The target is a phage-related protein from Pseudomonas, possibly a single domain of it: MSHDENRKTRTRFIAKEIVFCPGAEKELKALPEAHQISFMHNLNLVANGMDPTLGIDHLESAGAGVIELKINGKPAFRCIYYNKLPGKVVVVHATPKTTNGSDPKILKLVKLRLKAYLSKP

The starting binder is a nanobody, numbered here sequentially rather than by an antibody scheme: ELQLVESGGGLVQAGGSLTVSCAASGFTSSFSTFGWSRQAPGKERELVAGIIGEIVTAYADTVKGRFTISRDNAKNTLYLQMNSLKPEDTAMYYCARSDGFELTDIEKYNYWGQGTQVTVSG

Modelled complex:
């Protein structure tokens, strides 16, 4: 007979959990609130297995499953997430962007944060 | 100072419905993260639903399709509508707020109300 059916497990949610690399949550909160809402709505779509409605880029140089959500404008805004970790959508970075095309500083930061996050026990 | 006060708990028969409310007073924003958790006797507190603003929602698998979280920003009030209630839904229900966006992680909720008791008989 099991002593206790109440195992110490986190509540299972139907959607993937949206989680943040260290620093990424503060970066998202520093953006205009309308963009915080838009990025979180799109991350929630992704967490539920749906396509985002914002434009995206695949950041192939940072690895498979690393995707950039885009908000256009002056300045433009970006939110980068990783979707290959089971049960989770990992928000890696959120930032204003003034450069066209690939931004080596963004890519370097994303690679660093994702490597650190995935190496956790 | 943020204060969270739950109300609307009570006794309801299995298969019935009940809505609990949470009045939030003090500093809040229209984009704040709120959640409902519950704690049954002898069990750990578990998060059952979360909401960011009015449209970004998530539900525990044990309540999906039966429970609806909603928020009225004009009234600073959070709701949990509970339908098709079962005896295992019996618990103290707590309203909570997070400063972050991780709406499904109970450990990220920093502000808690005192709770309202929901008892499902039959």

The site spans a target loop around R12, F13 and I14, a strand from E17 to F20, and helical residues including E25, L28, K29, E33, Q36, I37 and M40. Every structure and outcome below is computed, and none comes from measurement. Each mutant is compared with its parent sequence, the best design up to that point.

## Mutant 1

Problem: Binder E102, in CDR3, lies against target V19 and F20 and hydrogen-bonds to the F20 backbone, close to the like-charged target E25. What does E102Y do?

Solution: It gives a much poorer predicted binder. No reliable complex emerges, so contacts cannot explain the loss.

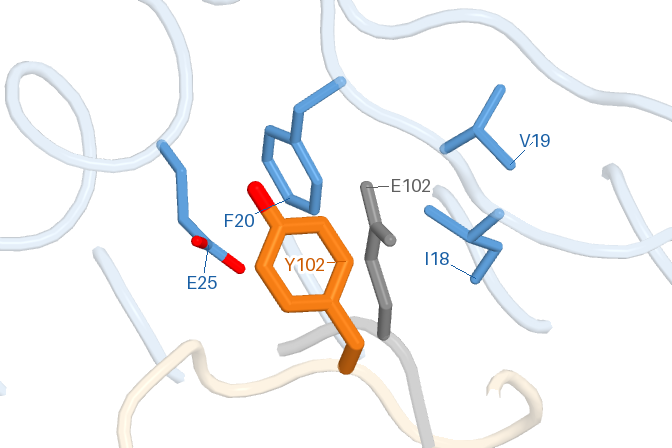
E102Y overlaid on the parent's pose, with the old side chain gray, the new orange, and target V19, F20 and E25 blue. In every panel, a dashed line is a polar contact in that particular model; a bond that most other predictions lack is treated as absent in the text.

## Mutant 2

Problem: Binder S30 grazes target E33, V56 rests on target M40, H41 and N44, T104 meets target F13, and D105 forms a salt bridge with target R10. How do S30L, V56I, T104V and D105P fare together?

Solution: The mutant is a far poorer predicted binder, with no dependable placement. Proline cannot keep the salt bridge, which may contribute, but no substitution is isolated.

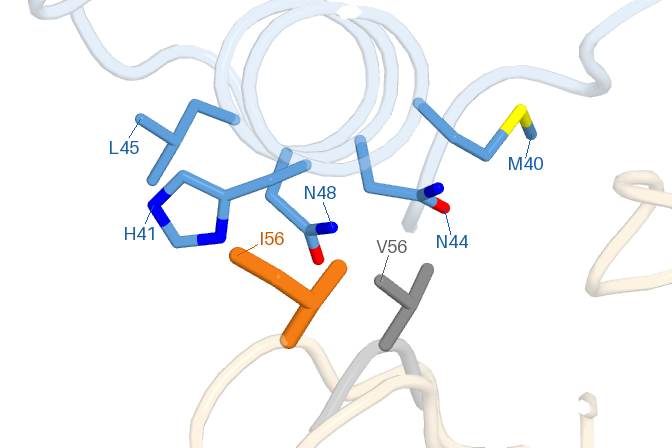
V56I beside target M40, H41 and N44.

## Mutant 3

Problem: In CDR1, F31 lies against target Q36, I37 and M40. What follows from adding a hydroxyl through F31Y?

Solution: A much poorer predicted binder results. Its docking is uncertain, but the longer, more polar side chain may fit this largely nonpolar patch badly.

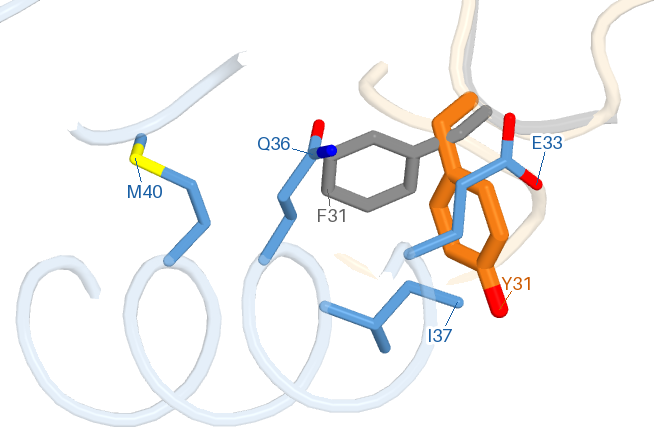
F31Y overlaid on the parent's pose, near target Q36, I37 and M40.

## Mutant 4

Problem: Binder S29 has no stable contact, Y59 shares a backbone hydrogen bond with target I14, G100 brushes target E25, and D105 pairs with target R10. What about S29Q, Y59A, G100L and D105G?

Solution: This is a far poorer predicted binder, lacking a convincing bound position. Losing the D105 charge is one possible cause among several.

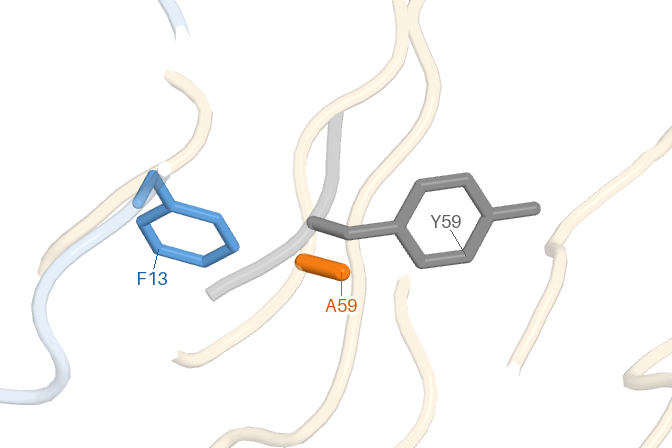
Y59A beside target F13.

## Mutant 5

Problem: In CDR3, F101 nestles among target F20, L28, K29 and M40, and D99 makes a backbone hydrogen bond with target K29. Binder S30 and T104 adjoin target E33 and F13, respectively. What do S30K, D99T, F101W and T104K produce?

Solution: They produce a much poorer predicted binder that cannot be placed reliably. Tryptophan may crowd the pocket, though the other substitutions could matter as much.

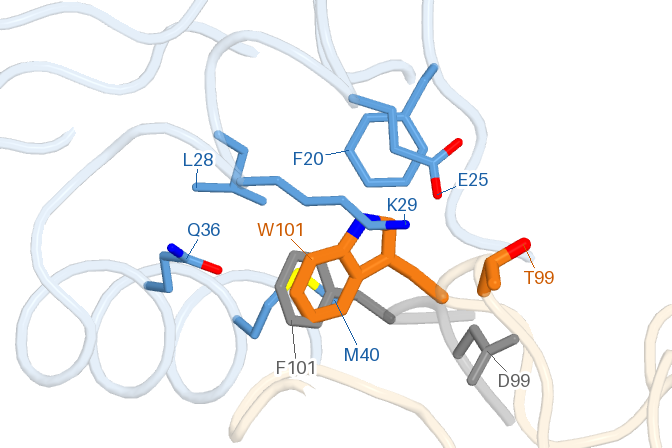
F101W and D99T with target F20, L28, K29 and M40.

## Mutant 6

Problem: Binder I55 skims target H41, while binder F31, V56 and F101 all touch target M40. How does the combination of F31Y, I55S, V56H and F101W compare?

Solution: It is a far poorer predicted binder, without a trustworthy complex. F31Y was damaging alone and might suffice to explain this.

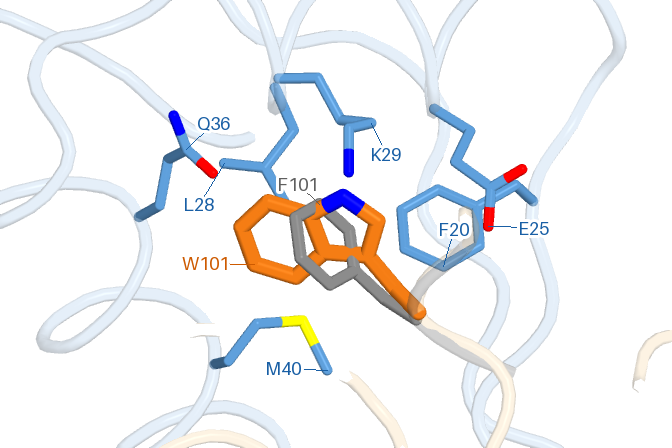
F101W overlaid on the parent's pose, among target F20, L28 and M40.

## Mutant 7

Problem: Y59, in CDR2, bonds to target I14 backbone to backbone. Does changing its side chain with Y59V matter?

Solution: Yes, the mutant is a poorer predicted binder. V59 only brushes target F13 and I14, the hydrogen bond is gone, and binder F31 loses target M40. The side chain may influence how the backbone sits.

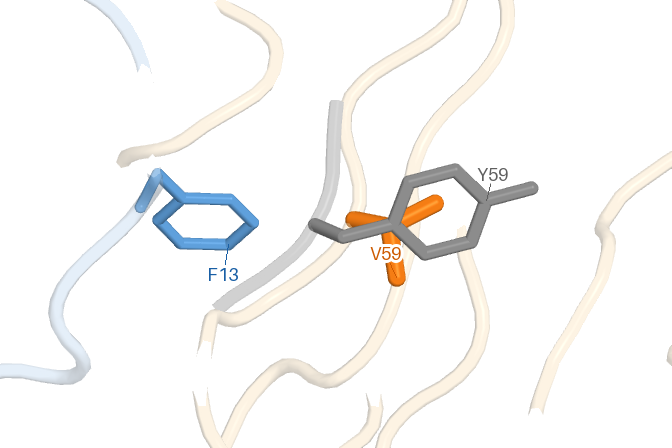
Y59V beside target F13.

## Mutant 8

Problem: Binder Y59 and E102 hydrogen-bond to the target backbone at I14 and F20, and D105 pairs with target R10. What happens with Y59F, E102T and D105L?

Solution: The outcome is a much poorer predicted binder. Only glancing contacts remain: F59 with target F13 and I14, T102 with target F20 and E25, and L105 with target R10 and E17. The loss of three polar links probably contributes.

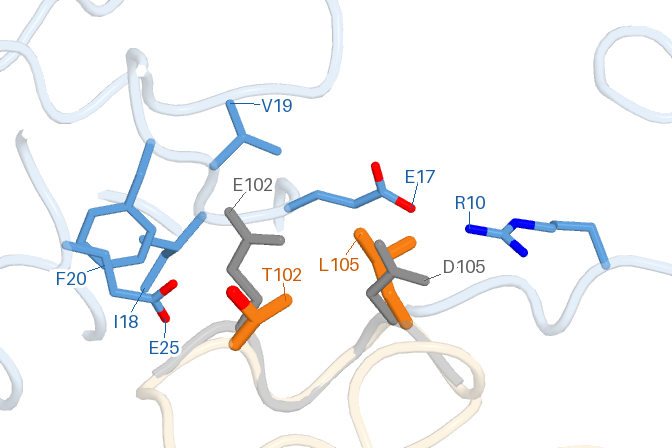
E102T and D105L with target R10, E17, F20 and E25.

## Mutant 9

Problem: Binder D105 forms a salt bridge with target R10. What does D105T do alone?

Solution: It makes a far poorer predicted binder. T105 holds no lasting contact, suggesting that this parent sequence depends on the aspartate's interaction.

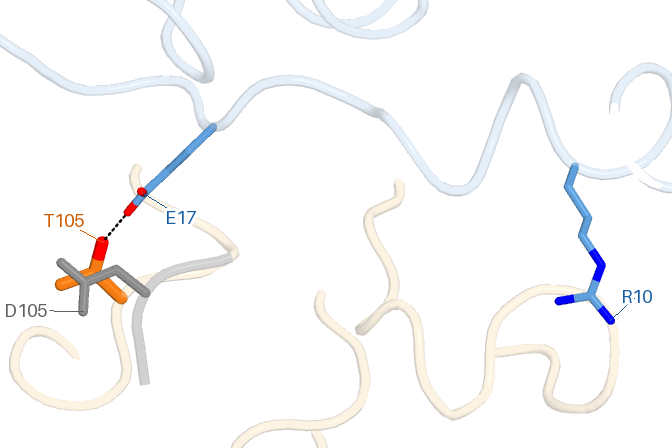
D105T near target R10 and E17.

## Mutant 10

Problem: Binder S29 and S30 make little or no contact, F101 fills the pocket by target L28 and K29, and E102 lies on target V19 and F20. How do S29T, S30G, F101R and E102K fare?

Solution: Together they give a much poorer predicted binder with no settled docking. Burying arginine in a mostly nonpolar pocket beside a lysine is plausibly costly.

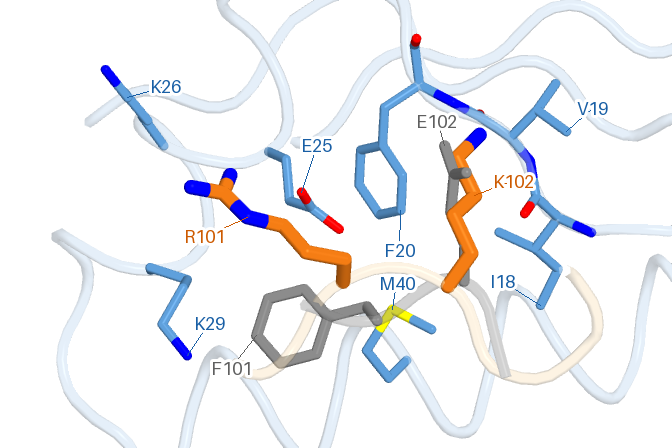
F101R and E102K overlaid on the parent's pose, near target V19, F20, E25 and K29.

## Mutant 11

Problem: Binder G100 grazes target E25, F101 occupies the pocket, and E102 covers target V19 and F20. What comes of G100S, F101M and E102Y?

Solution: This is a much better predicted binder, and it becomes the parent sequence. S100 brushes target E25 and K29, while M101 keeps the pocket contacts and reaches target Q36. Y102 retains its strand contacts and leans on target E25, although binder D105 now approaches the like-charged target E17.

Removing repulsion from target E25 may help. Yet E102Y alone was harmful, so its effect appears to depend on the neighboring substitutions.

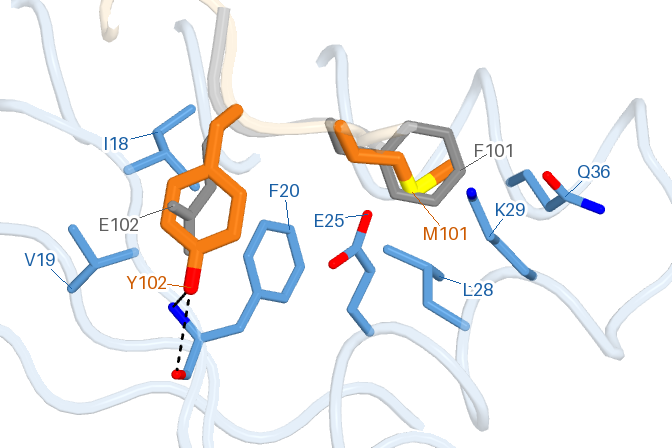
F101M and E102Y with target V19, F20, E25, L28 and Q36.

## Mutant 12

Problem: Binder Y102 touches target V19, F20 and E25 and bonds to the F20 backbone. What does a positive charge, from Y102K, do here?

Solution: The mutant is a far poorer predicted binder, and its placement is unreliable. Any attraction to target E25 apparently cannot replace the tyrosine's fit against the strand.

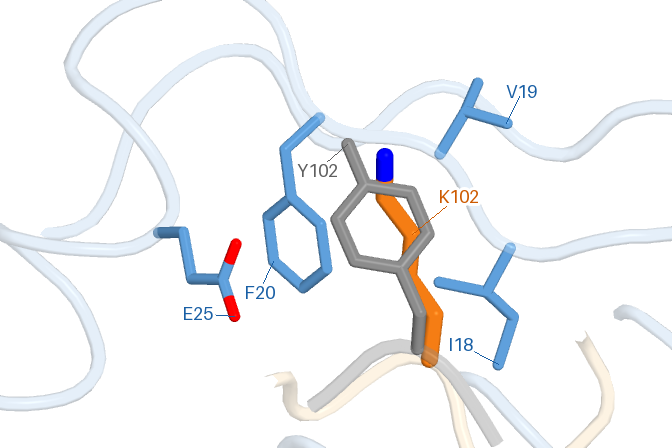
Y102K beside target V19, F20 and E25.

## Mutant 13

Problem: In the current parent sequence, F31 rests on target E33 and I37. How does the smaller side chain of F31V perform?

Solution: It yields a better predicted binder and is carried forward. V31 keeps both contacts, and binder S30 gains a hydrogen bond to target E33. Less bulk may let CDR1 settle against the helix.

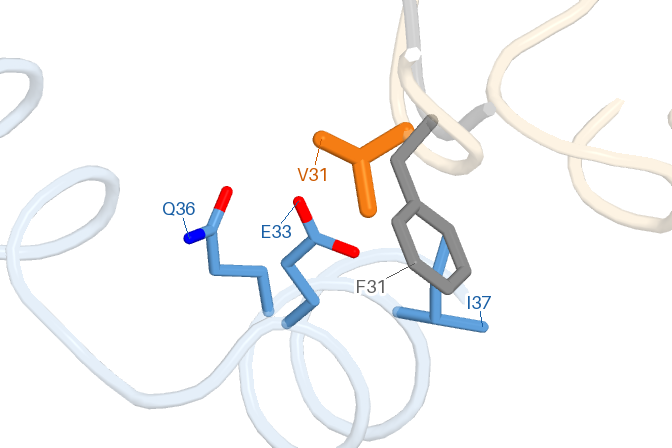
F31V beside target E33, Q36 and I37.

## Mutant 14

Problem: Binder M101 contacts target F20, L28, K29 and M40, with a backbone hydrogen bond to target E25. What if M101F restores the ring?

Solution: The result is an about equally good predicted binder, and the parent sequence keeps M101. F101 adds target Q36, while binder L47 and A60 lose contact with target T11. The pocket seems to accept either hydrophobic side chain.

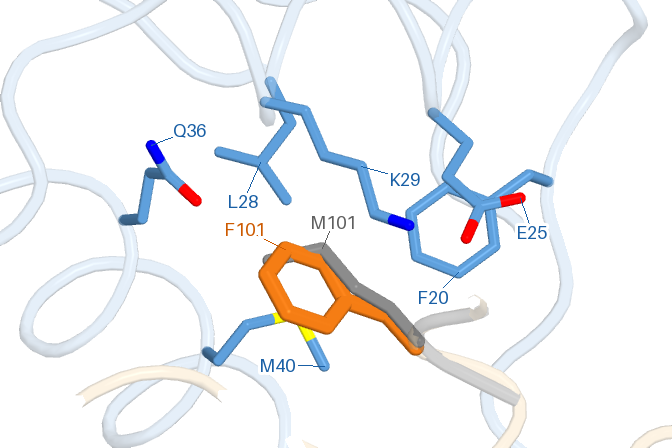
M101F among target F20, L28, K29, Q36 and M40.

## Mutant 15

Problem: Binder Y59 now only skims target F13 and I14, M101 sits in the pocket, and T104 meets target F13. What do Y59L, M101R and T104Q do?

Solution: They make a much poorer predicted binder, with no credible complex. Charge in the pocket is again a suspect, though arginine is never tested alone.

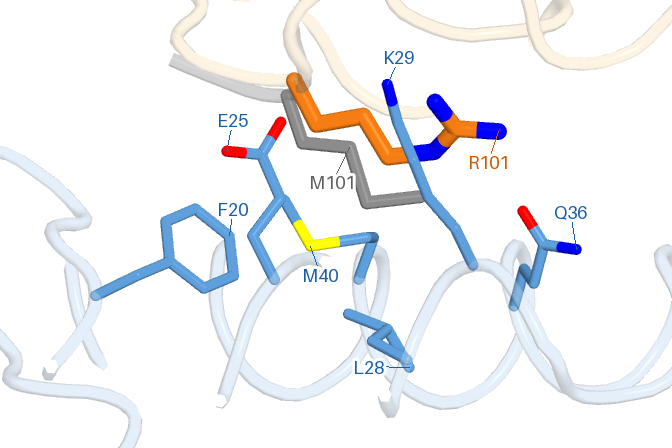
M101R overlaid on the parent's pose, among target F20, L28, K29 and M40.

## Mutant 16

Problem: Binder M101 fills the pocket, Y102 lies on target V19 and F20, L103 grazes target N44, and D105 sits near the like-charged target E17. How do M101F, Y102Q, L103F and D105N fare?

Solution: The mutant is a better predicted binder, and all four substitutions enter the parent sequence. F101 adds target Q36, and Q102 stays on the strand without the backbone hydrogen bond. F103 lightly touches target I18 and N44, as N105 does target E17. Elsewhere, binder I52 gains target M40 and S100 hydrogen-bonds to target E25, while binder E46 loses its bond to target T11.

Relief of repulsion at binder position 105 is a plausible reason. M101F alone changed little, and the other three cannot be separated.

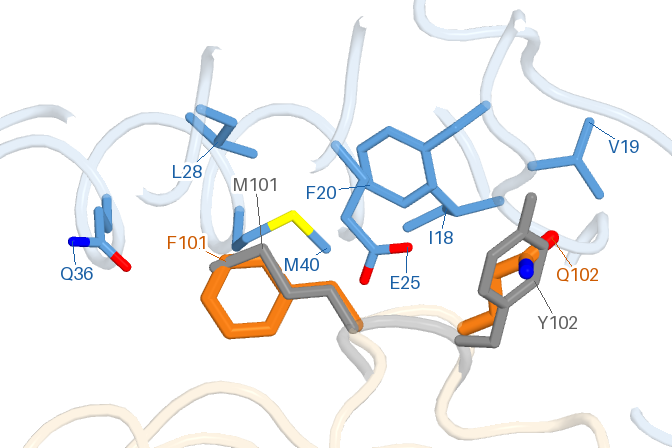
M101F and Y102Q with target V19, F20, L28, Q36 and M40.

## Mutant 17

Problem: Binder F101 touches target F20, L28, K29, Q36 and M40. What does the larger ring system of F101W bring?

Solution: It brings a far poorer predicted binder. W101 touches the same residues, but binder I52 loses target M40. These contacts hardly explain so large a drop, though the extra bulk may strain the fit.

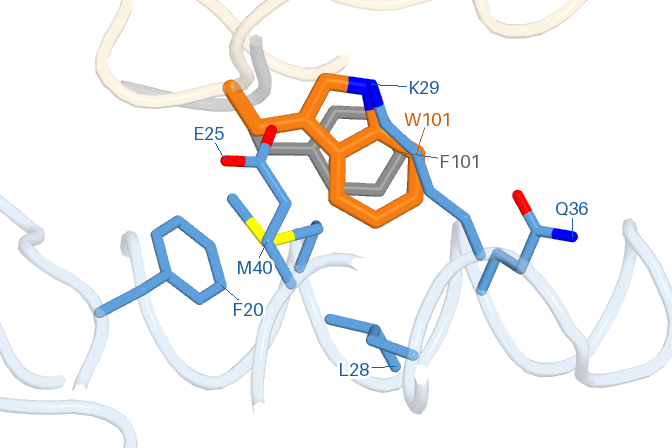
F101W among target F20, L28, K29, Q36 and M40.

## What the target favors

The best design is mutant 16, a much better predicted binder than the start, carrying F31V, G100S, E102Q, L103F and D105N: ELQLVESGGGLVQAGGSLTVSCAASGFTSSVSTFGWSRQAPGKERELVAGIIGEIVTAYADTVKGRFTISRDNAKNTLYLQMNSLKPEDTAMYYCARSDSFQFTNIEKYNYWGQGTQVTVSG

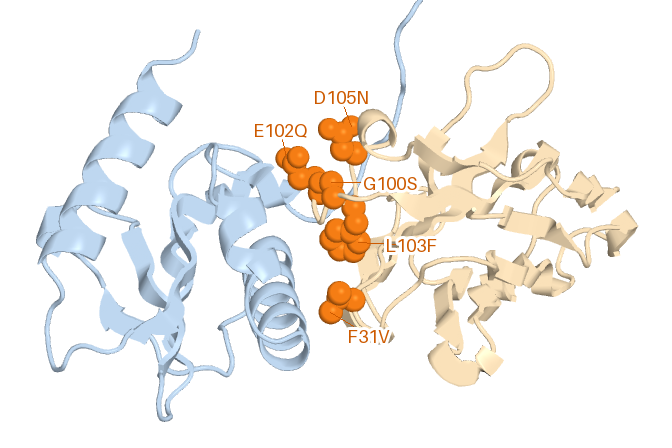
The final complex, with the target pale blue, the binder pale orange, and side chains that differ from the start as orange spheres.

The predictions favor phenylalanine or methionine at binder position 101, in the pocket formed by target F20, L28, K29, Q36 and M40. Beside it, serine at 100 can hydrogen-bond to target E25, and an uncharged tyrosine or glutamine at 102 covers target V19 and F20, given suitable neighbors.

Along the target helix from E33 to N44, they favor a compact valine at binder position 31, a hydrogen-bonding S30, and nonpolar I52, I55 and V56. Binder L47, A58, A60 and T104 surround target F13, while D61 bonds to the backbone of target R12. Binder position 105 depends on context: aspartate suits a design in which it reaches target R10, whereas the best design has neutral asparagine near target E17.

On the binder, the predictions disfavor tryptophan at 101, lysine at 102, tyrosine at 31, valine at 59 and threonine at 105, each tested singly in one parent sequence. Arginine at 101 also looks unfavorable, although that evidence comes only from combined substitutions.